# Mutations in a minibinder against Protein yippee-like

The target is Protein yippee-like, from Mesangiospermae.

Target sequence: MGRIFLVELDGRVYKCKFCGSHLALADDLVSKSFHCRRGKAYLFNIVVNIIVGAQEERMMLSGMHTVADIFCCCCGQIVGWKYEAAHDKSQKYKEGKFVLERGRIVDGAESEFYLDTRPSMSDNEDA

Starting binder sequence: QDPDRRIRVRLFPGGSREHIERQLEAVLRLARRQAKSEAVYRRVARLIIRRFELAEREEEDEFTVADLFAQ

Co-folded model of the target and the binder:
């Protein structure tokens, strides 16, 4: 039997909406300007506590990519995808980075404070 | 400017080798962002790798990356 290695992050954390597991620090957020057919999505440099699914080629709005869906390791819910390869040179900056779907995560500012005032970043970016 | 963020790693039984390797990679990348120099990073990275190796023997462990930087 293997081991479940869970990482707990300290700071402003994005969490799995379904089970609350830590997924990424706000410090690793690259862009809030991504979209998929299910809604807004956020690009991150580093994501923790995930399982990476099978690689597949997908024709995305920005061109052909090799991607893998990513799942919360604790509850198994899909939370986004990983860019394994970008076929177009202009899209190579995405390789190795992770997308978390906005509808599948919660912002740590909501969960860290009782809520009405928070030391938060300005997060008004839309694609 | 890199914020000095505390990263806590908690290790529990269960999971696959692929999962363990991915978590190790993520923790190493987070530690690299905190390190002030390559020499400091290499020292801390070896400590993190050692802790993951020990935990693979099904020993429960917990550590904070910031504490490894202080050692």
């Amino acid at each position: 039997m293997g081991r479940i290695f869970l990482v707990e992050l300290d700071g402003r954390v994005y969490k799995c909406k379904f089970c609350g597991s830590h997924l990424a620090l706000a410090d690793d957020l690259v862009s809030k300007s991504f979209h998929c057919r299910r809604g807004k999505a956020y690009l991150f440099n580093i994501v923790v506590n995930i399982i990476v699914g099978a690689q597949e080629e997908r024709m995305m709005l920005s061109g052909m990519h090799t991607v893998a869906d990513i799942f919360c390791c604790c509850c198994g819910q899909i939370v986004g995808w990983k860019y394994e390869a970008a076929h177009d040179k202009s899209q190579k900056y995405k390789e190795g980075k992770f997308v978390l779907e906005r509808g599948r995560i919660v912002d740590g500012a909501e969960s860290e404070f009782y809520l009405d005032t928070r030391p938060s970043m300005s997060d008004n970016e839309d694609a | 400017q890199d914020p000095d963020r505390r990263i806590r790693v908690r290790l529990f039984p269960g999971g696959s080798r692929e999962h363990i390797e991915r978590q190790l990679e993520a923790v190493l990348r987070l530690a690299r962002r905190q390190a002030k120099s390559e020499a400091v990073y290499r020292r801390v990275a070896r400590l993190i790798i050692r802790r993951f190796e020990l935990a693979e023997r099904e020993e429960e462990d917990e550590f904070t990356v910031a504490d490894l930087f202080a050692q």

All structures and changes in binding described here are computed predictions, and none has been checked by experiment.

## The binder's strand and second helix

What do I7K and R10V do together? Binder I7 only grazes target V7, E8 and L9, while R10 pairs with the backbone of target L6 and forms a salt bridge with E8.

Prediction: Affinity falls relative to the start, and the variant has no reliable modelled pose. Valine cannot form the salt bridge, but either mutation could be responsible.

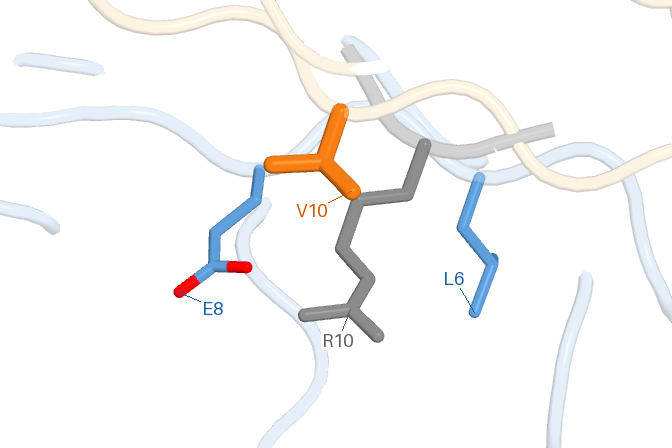
R10V near target L6 and E8, with the old side chain gray, the new one orange and target residues blue. Only one of the repeated predictions is pictured each time, with dashes for its possible hydrogen bonds; the text follows the consensus of the predictions, so the two can differ.

What about R10K alone, which keeps a positive charge beside target E8?

Prediction: Affinity is about the same, so the start remains the running best. Lysine preserves the backbone bond and salt bridge, apparently standing in for arginine, although binder R8 and F12 lose contacts.

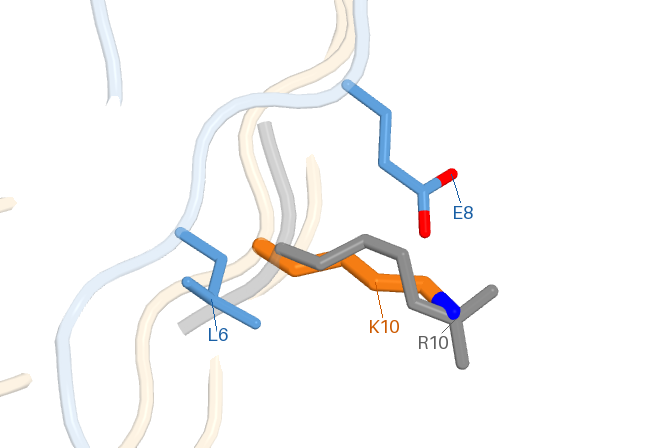
R10K with target L6 and E8.

How does the E56F, E58G variant fare? Binder E56, in the second helix, brushes target R3 and F5, and loop residue E58 makes a backbone hydrogen bond to R3.

Prediction: The pair is computed to be neutral. F56 scarcely reaches target F5 and G58 holds no lasting contact, suggesting that neither glutamate is essential.

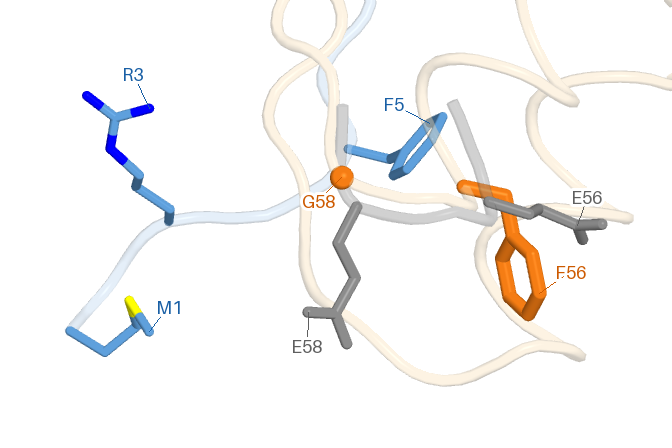
E56F and E58G near target M1, R3 and F5.

## The first helix, the strand and the loops

What follows from Q23F? In the first helix, binder Q23 rests against target F5 and hydrogen-bonds to its backbone, as well as to the backbone and side chain of N49.

Prediction: The variant is predicted to bind more weakly, with no dependable pose. Phenylalanine lacks the amide that makes those bonds, and its ring may crowd the site.

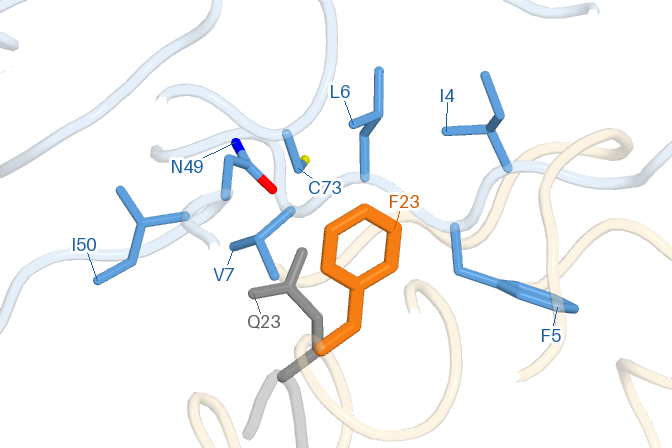
Q23F among target residues including F5, V7 and N49.

Does P13L change anything? Binder P13, in the loop after the strand, shares a backbone hydrogen bond with target I4.

Prediction: Affinity is essentially unchanged. Leucine only skims target R3 and I4, and nearby backbone bonds disappear, so the loop's exact arrangement seems to matter little.

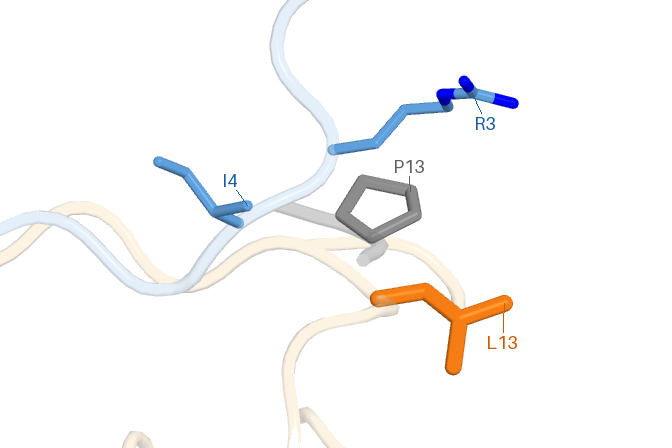
P13L beside target R3 and I4.

And P13D, which puts a negative charge at that position beside target I4?

Prediction: This mutation is also computed to be neutral. Aspartate makes no persistent contact, again suggesting that position 13 contributes little.

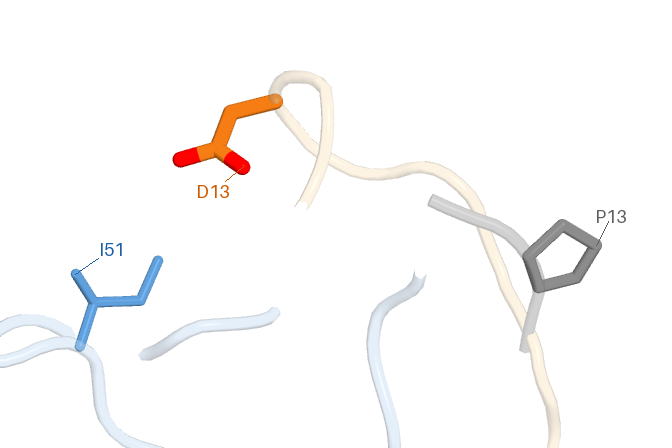
P13D with target I51, the old binder laid onto the new pose.

What is the effect of A26F? Binder A26, in the first helix, lightly touches target I46, V47 and V48.

Prediction: Affinity is lower, and the binder cannot be placed with confidence. The patch is hydrophobic, but probably lies too close to the helix to admit a ring.

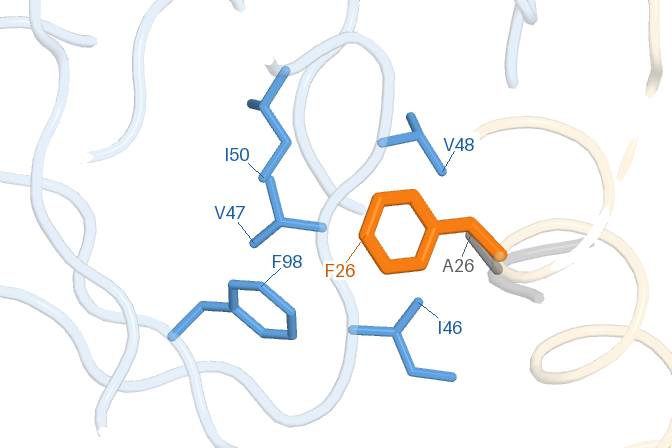
A26F facing target I46, V47, V48, I50 and F98.

What if R10L removes the charge that the binder's strand presents to target E8?

Prediction: Affinity holds about level. Leucine keeps the backbone bond to target L6 and lies against L6 and E8, so the salt bridge appears replaceable by nonpolar contact.

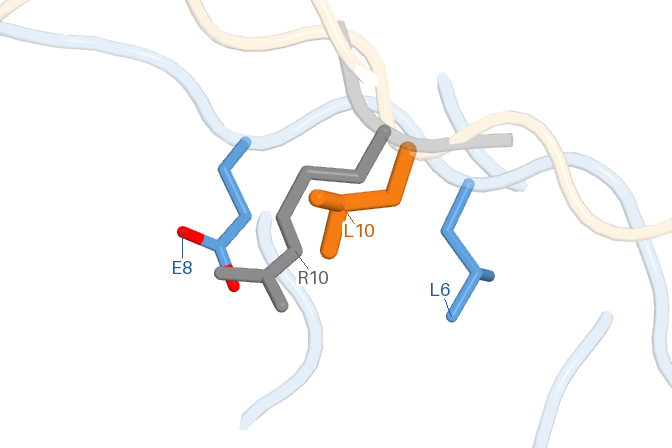
R10L with target L6 and E8.

How do I20Y and E60P act together? Binder I20, in the first helix, leans on target R3 and F5, while loop residue E60 just reaches R3.

Prediction: The pair is computed to be unfavorable. Without a trustworthy pose, contacts offer no explanation, and neither mutation can be singled out.

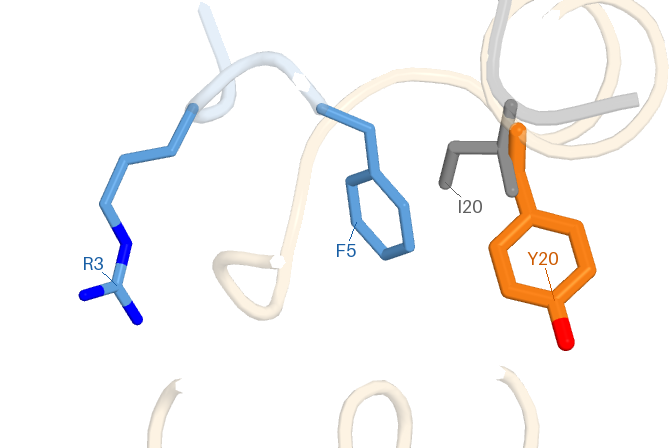
I20Y near target R3 and F5.

Does P3N matter, in a binder loop position with no regular target contact?

Prediction: Affinity stays about where it was. Asparagine does not engage the target either, which may explain the tolerance.

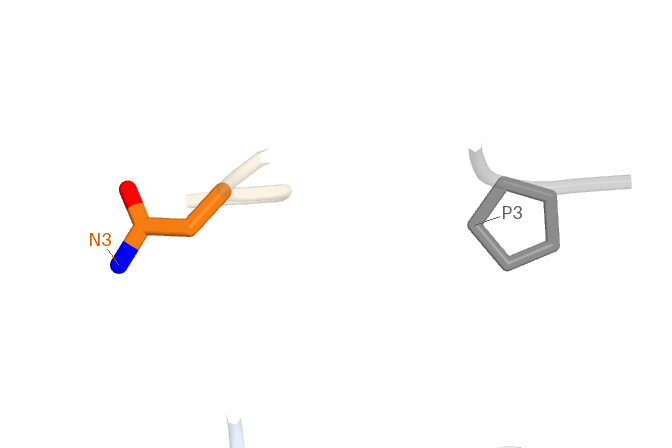
P3N, the old binder laid onto the new pose, with no target residue close enough to draw.

What does R29Q do? Binder R29, in the first helix, hydrogen-bonds to the backbone of target N45 and sits against I46.

Prediction: The variant is predicted to bind about as tightly as the start, still the running best. Glutamine retains only the I46 contact, so the hydrogen bond looks dispensable.

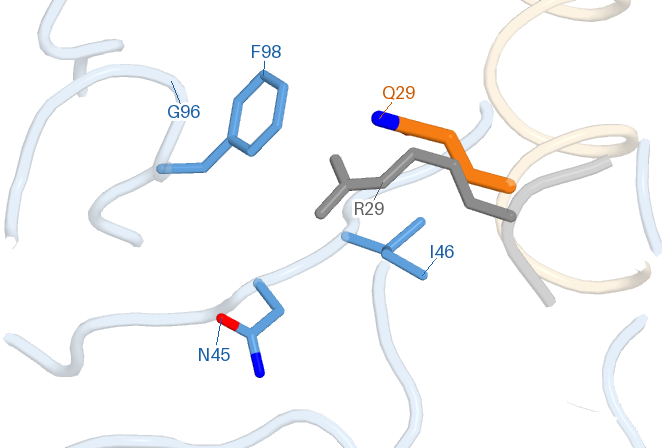
R29Q with target N45, I46, G96 and F98.

What comes of D4L? Binder D4, just before the strand, has no sustained contact with the target.

Prediction: Affinity rises sharply, and this variant becomes the running best. Leucine makes no lasting contact either, and binder R6, I20 and E58 lose interactions, so the contacts do not explain the gain.

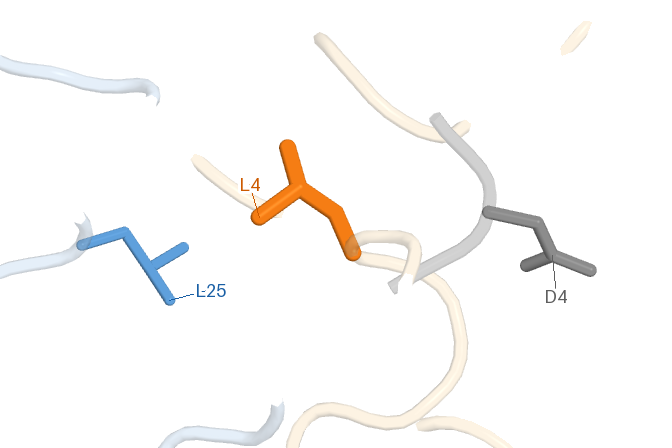
D4L with target L25, the old binder laid onto the new pose.

## Around target I4 and F5

With D4L carried forward, what do P13W and H19Y do? Binder P13 now has no stable contact, while H19, in the first helix, touches target I4, I51 and C73 and hydrogen-bonds to the backbones of F5 and I50.

Prediction: Affinity falls. W13 meets target I4, and Y19 contacts F5, I50 and C73, keeping the bond to F5 but not to I50. Tyrosine may suit this site less well, though its effect is not isolated.

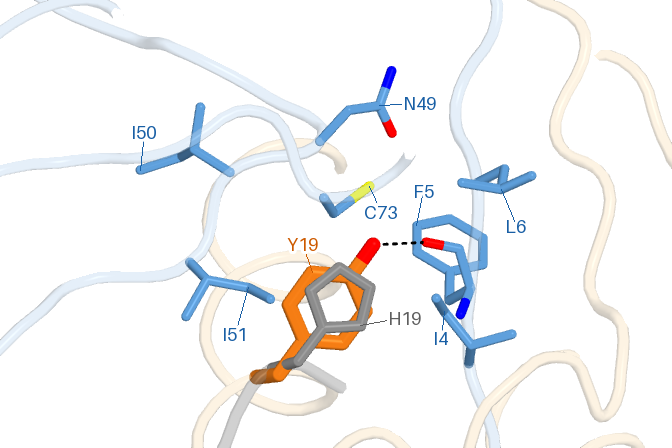
H19Y among target residues including I4, F5, I50 and C73.

What about P13D with G14Y? In the running best, binder P13 stays largely clear of the target and G14 grazes target I4.

Prediction: The pair is computed to be strongly unfavorable, and no clear pose emerges. Tyrosine may not fit a loop shaped around glycine, but that is uncertain, since P13D was neutral only in a binder without D4L.

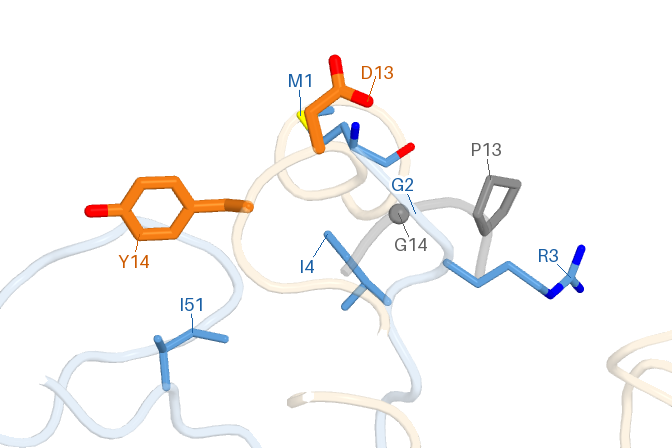
P13D and G14Y near target G2, R3 and I4, the variant laid onto the earlier design's pose.

How does L11A with I20Y compare? Binder L11, on the strand, now only brushes target R3, and I20 rests on F5.

Prediction: The variant is predicted to bind more tightly, and both mutations join the running best. A11 contacts target R3 and F5, with a backbone hydrogen bond to R3, while Y20 stays on F5. Binder R5 gains bonds to target D10 and D27. The smaller alanine may make room for tyrosine, but neither can be credited alone.

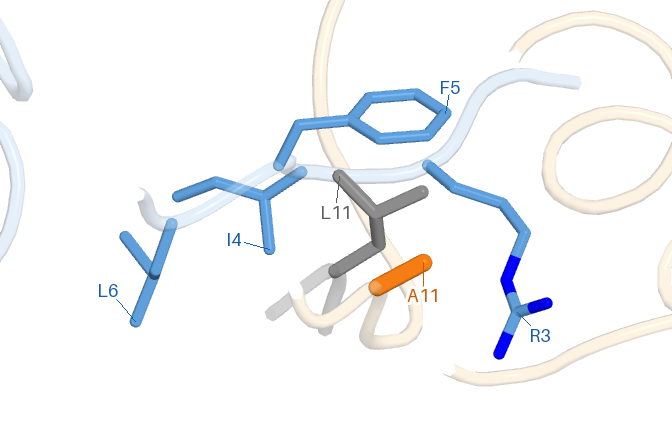
L11A beside target R3, I4, F5 and L6.

## Along the strand and the target's I46 patch

What happens with R8H and R29G? Binder R8 holds target E8 through a backbone bond and a salt bridge, and R29 contacts N45 and I46.

Prediction: Affinity is little changed, and neither mutation is kept. H8 retains only the backbone bond, and G29 hardly reaches target I46. New contacts, including binder I7 with target L9, may compensate.

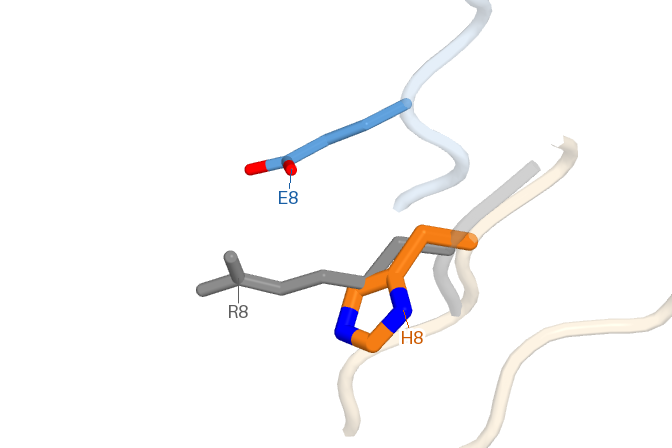
R8H with target E8.

How does A26L fare, where the binder's alanine skims target I46, V47 and V48?

Prediction: Affinity is lower. Leucine presses against target I46 and V48, but other contacts vanish, including binder R22 with target I50. As with phenylalanine, extra bulk probably displaces the helix.

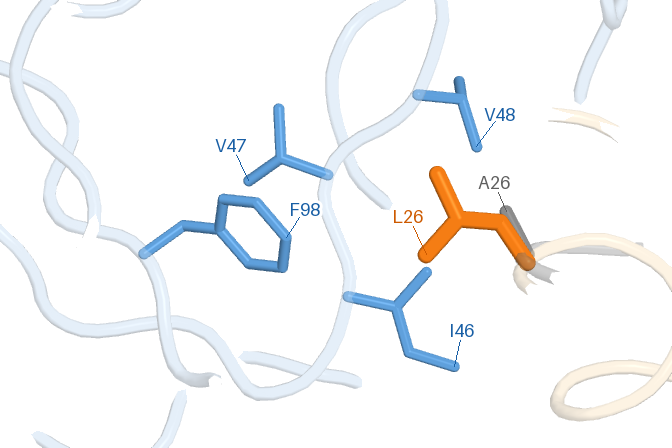
A26L facing target I46, V47, V48 and F98.

What does R5N do? On the strand, binder R5 lies against target D10 and L25, hydrogen-bonds to the D10 backbone and forms a salt bridge with D27.

Prediction: The mutation is computed to be unfavorable. Asparagine makes only glancing contact with target D10 and L25, probably because it lacks arginine's reach and its attraction to this acidic patch.

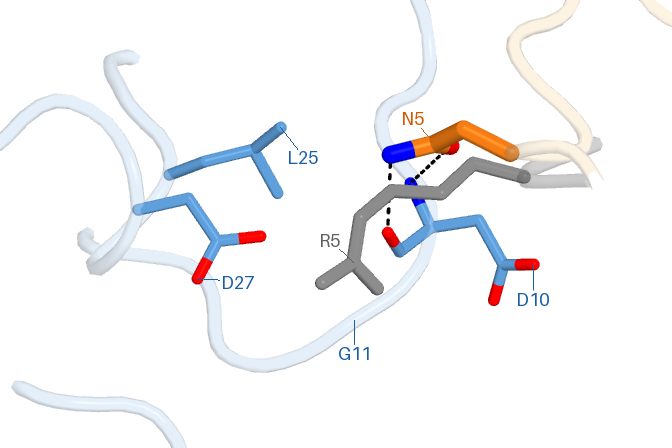
R5N near target D10, G11, L25 and D27.

What is the effect of F12G? Binder F12, just after the strand, pairs with the backbone of target I4 and lies against I4 and L6.

Prediction: Affinity is much higher, making this the running best. G12 bonds to the backbone of target G2, and the strand shifts register: binder R6, R8 and R10 now pair with target E8, L6 and I4, respectively. Binder R5 trades its salt bridge with target D27 for one with D10. Replacing the ring with flexible glycine may permit this alignment.

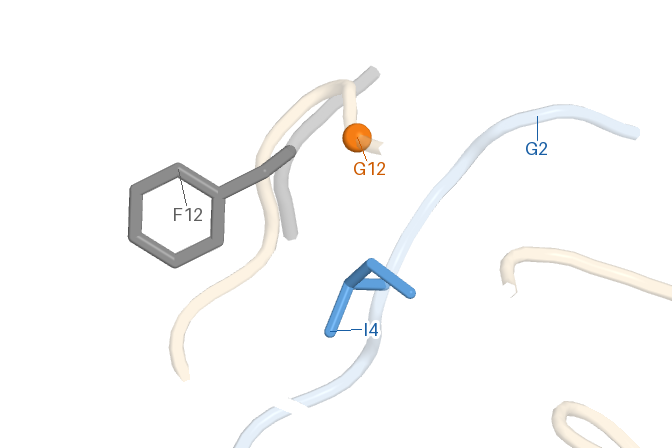
F12G with target G2 and I4, the old binder laid onto the new pose.

## The whole interface

The overall best carries D4L, L11A, F12G and I20Y, and is predicted to bind far more tightly than the start, with a confidently modelled interface.

Final binder sequence: QDPLRRIRVRAGPGGSREHYERQLEAVLRLARRQAKSEAVYRRVARLIIRRFELAEREEEDEFTVADLFAQ

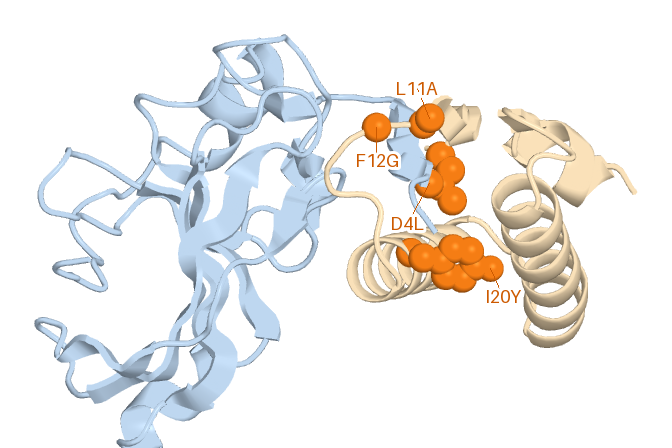
The final complex, with the target pale blue, the binder pale orange and side chains that differ from the start as orange spheres.

The predictions favor a binder strand that pairs, backbone to backbone, along target G2 to D10, with arginines near the acidic E8 and D10. Before the register shift, arginine is preferred to asparagine at binder position 5, while the charges at 8 and 10 are replaceable. Leucine is favored at 4, for unexplained reasons, as are glycine at 12 and alanine at 11 together with tyrosine at 20.

On the helices, the favored design surrounds target F5 with binder Y20, F52 and A55, and sets nonpolar V27 and L30 against target V7 and I46. It keeps hydrogen-bonding side chains at binder H19 and Q23, and a small one at 26. The predictions argue against bulk at 26, phenylalanine at 23, and the pairs I7K with R10V, I20Y with E60P, P13W with H19Y, and especially P13D with G14Y.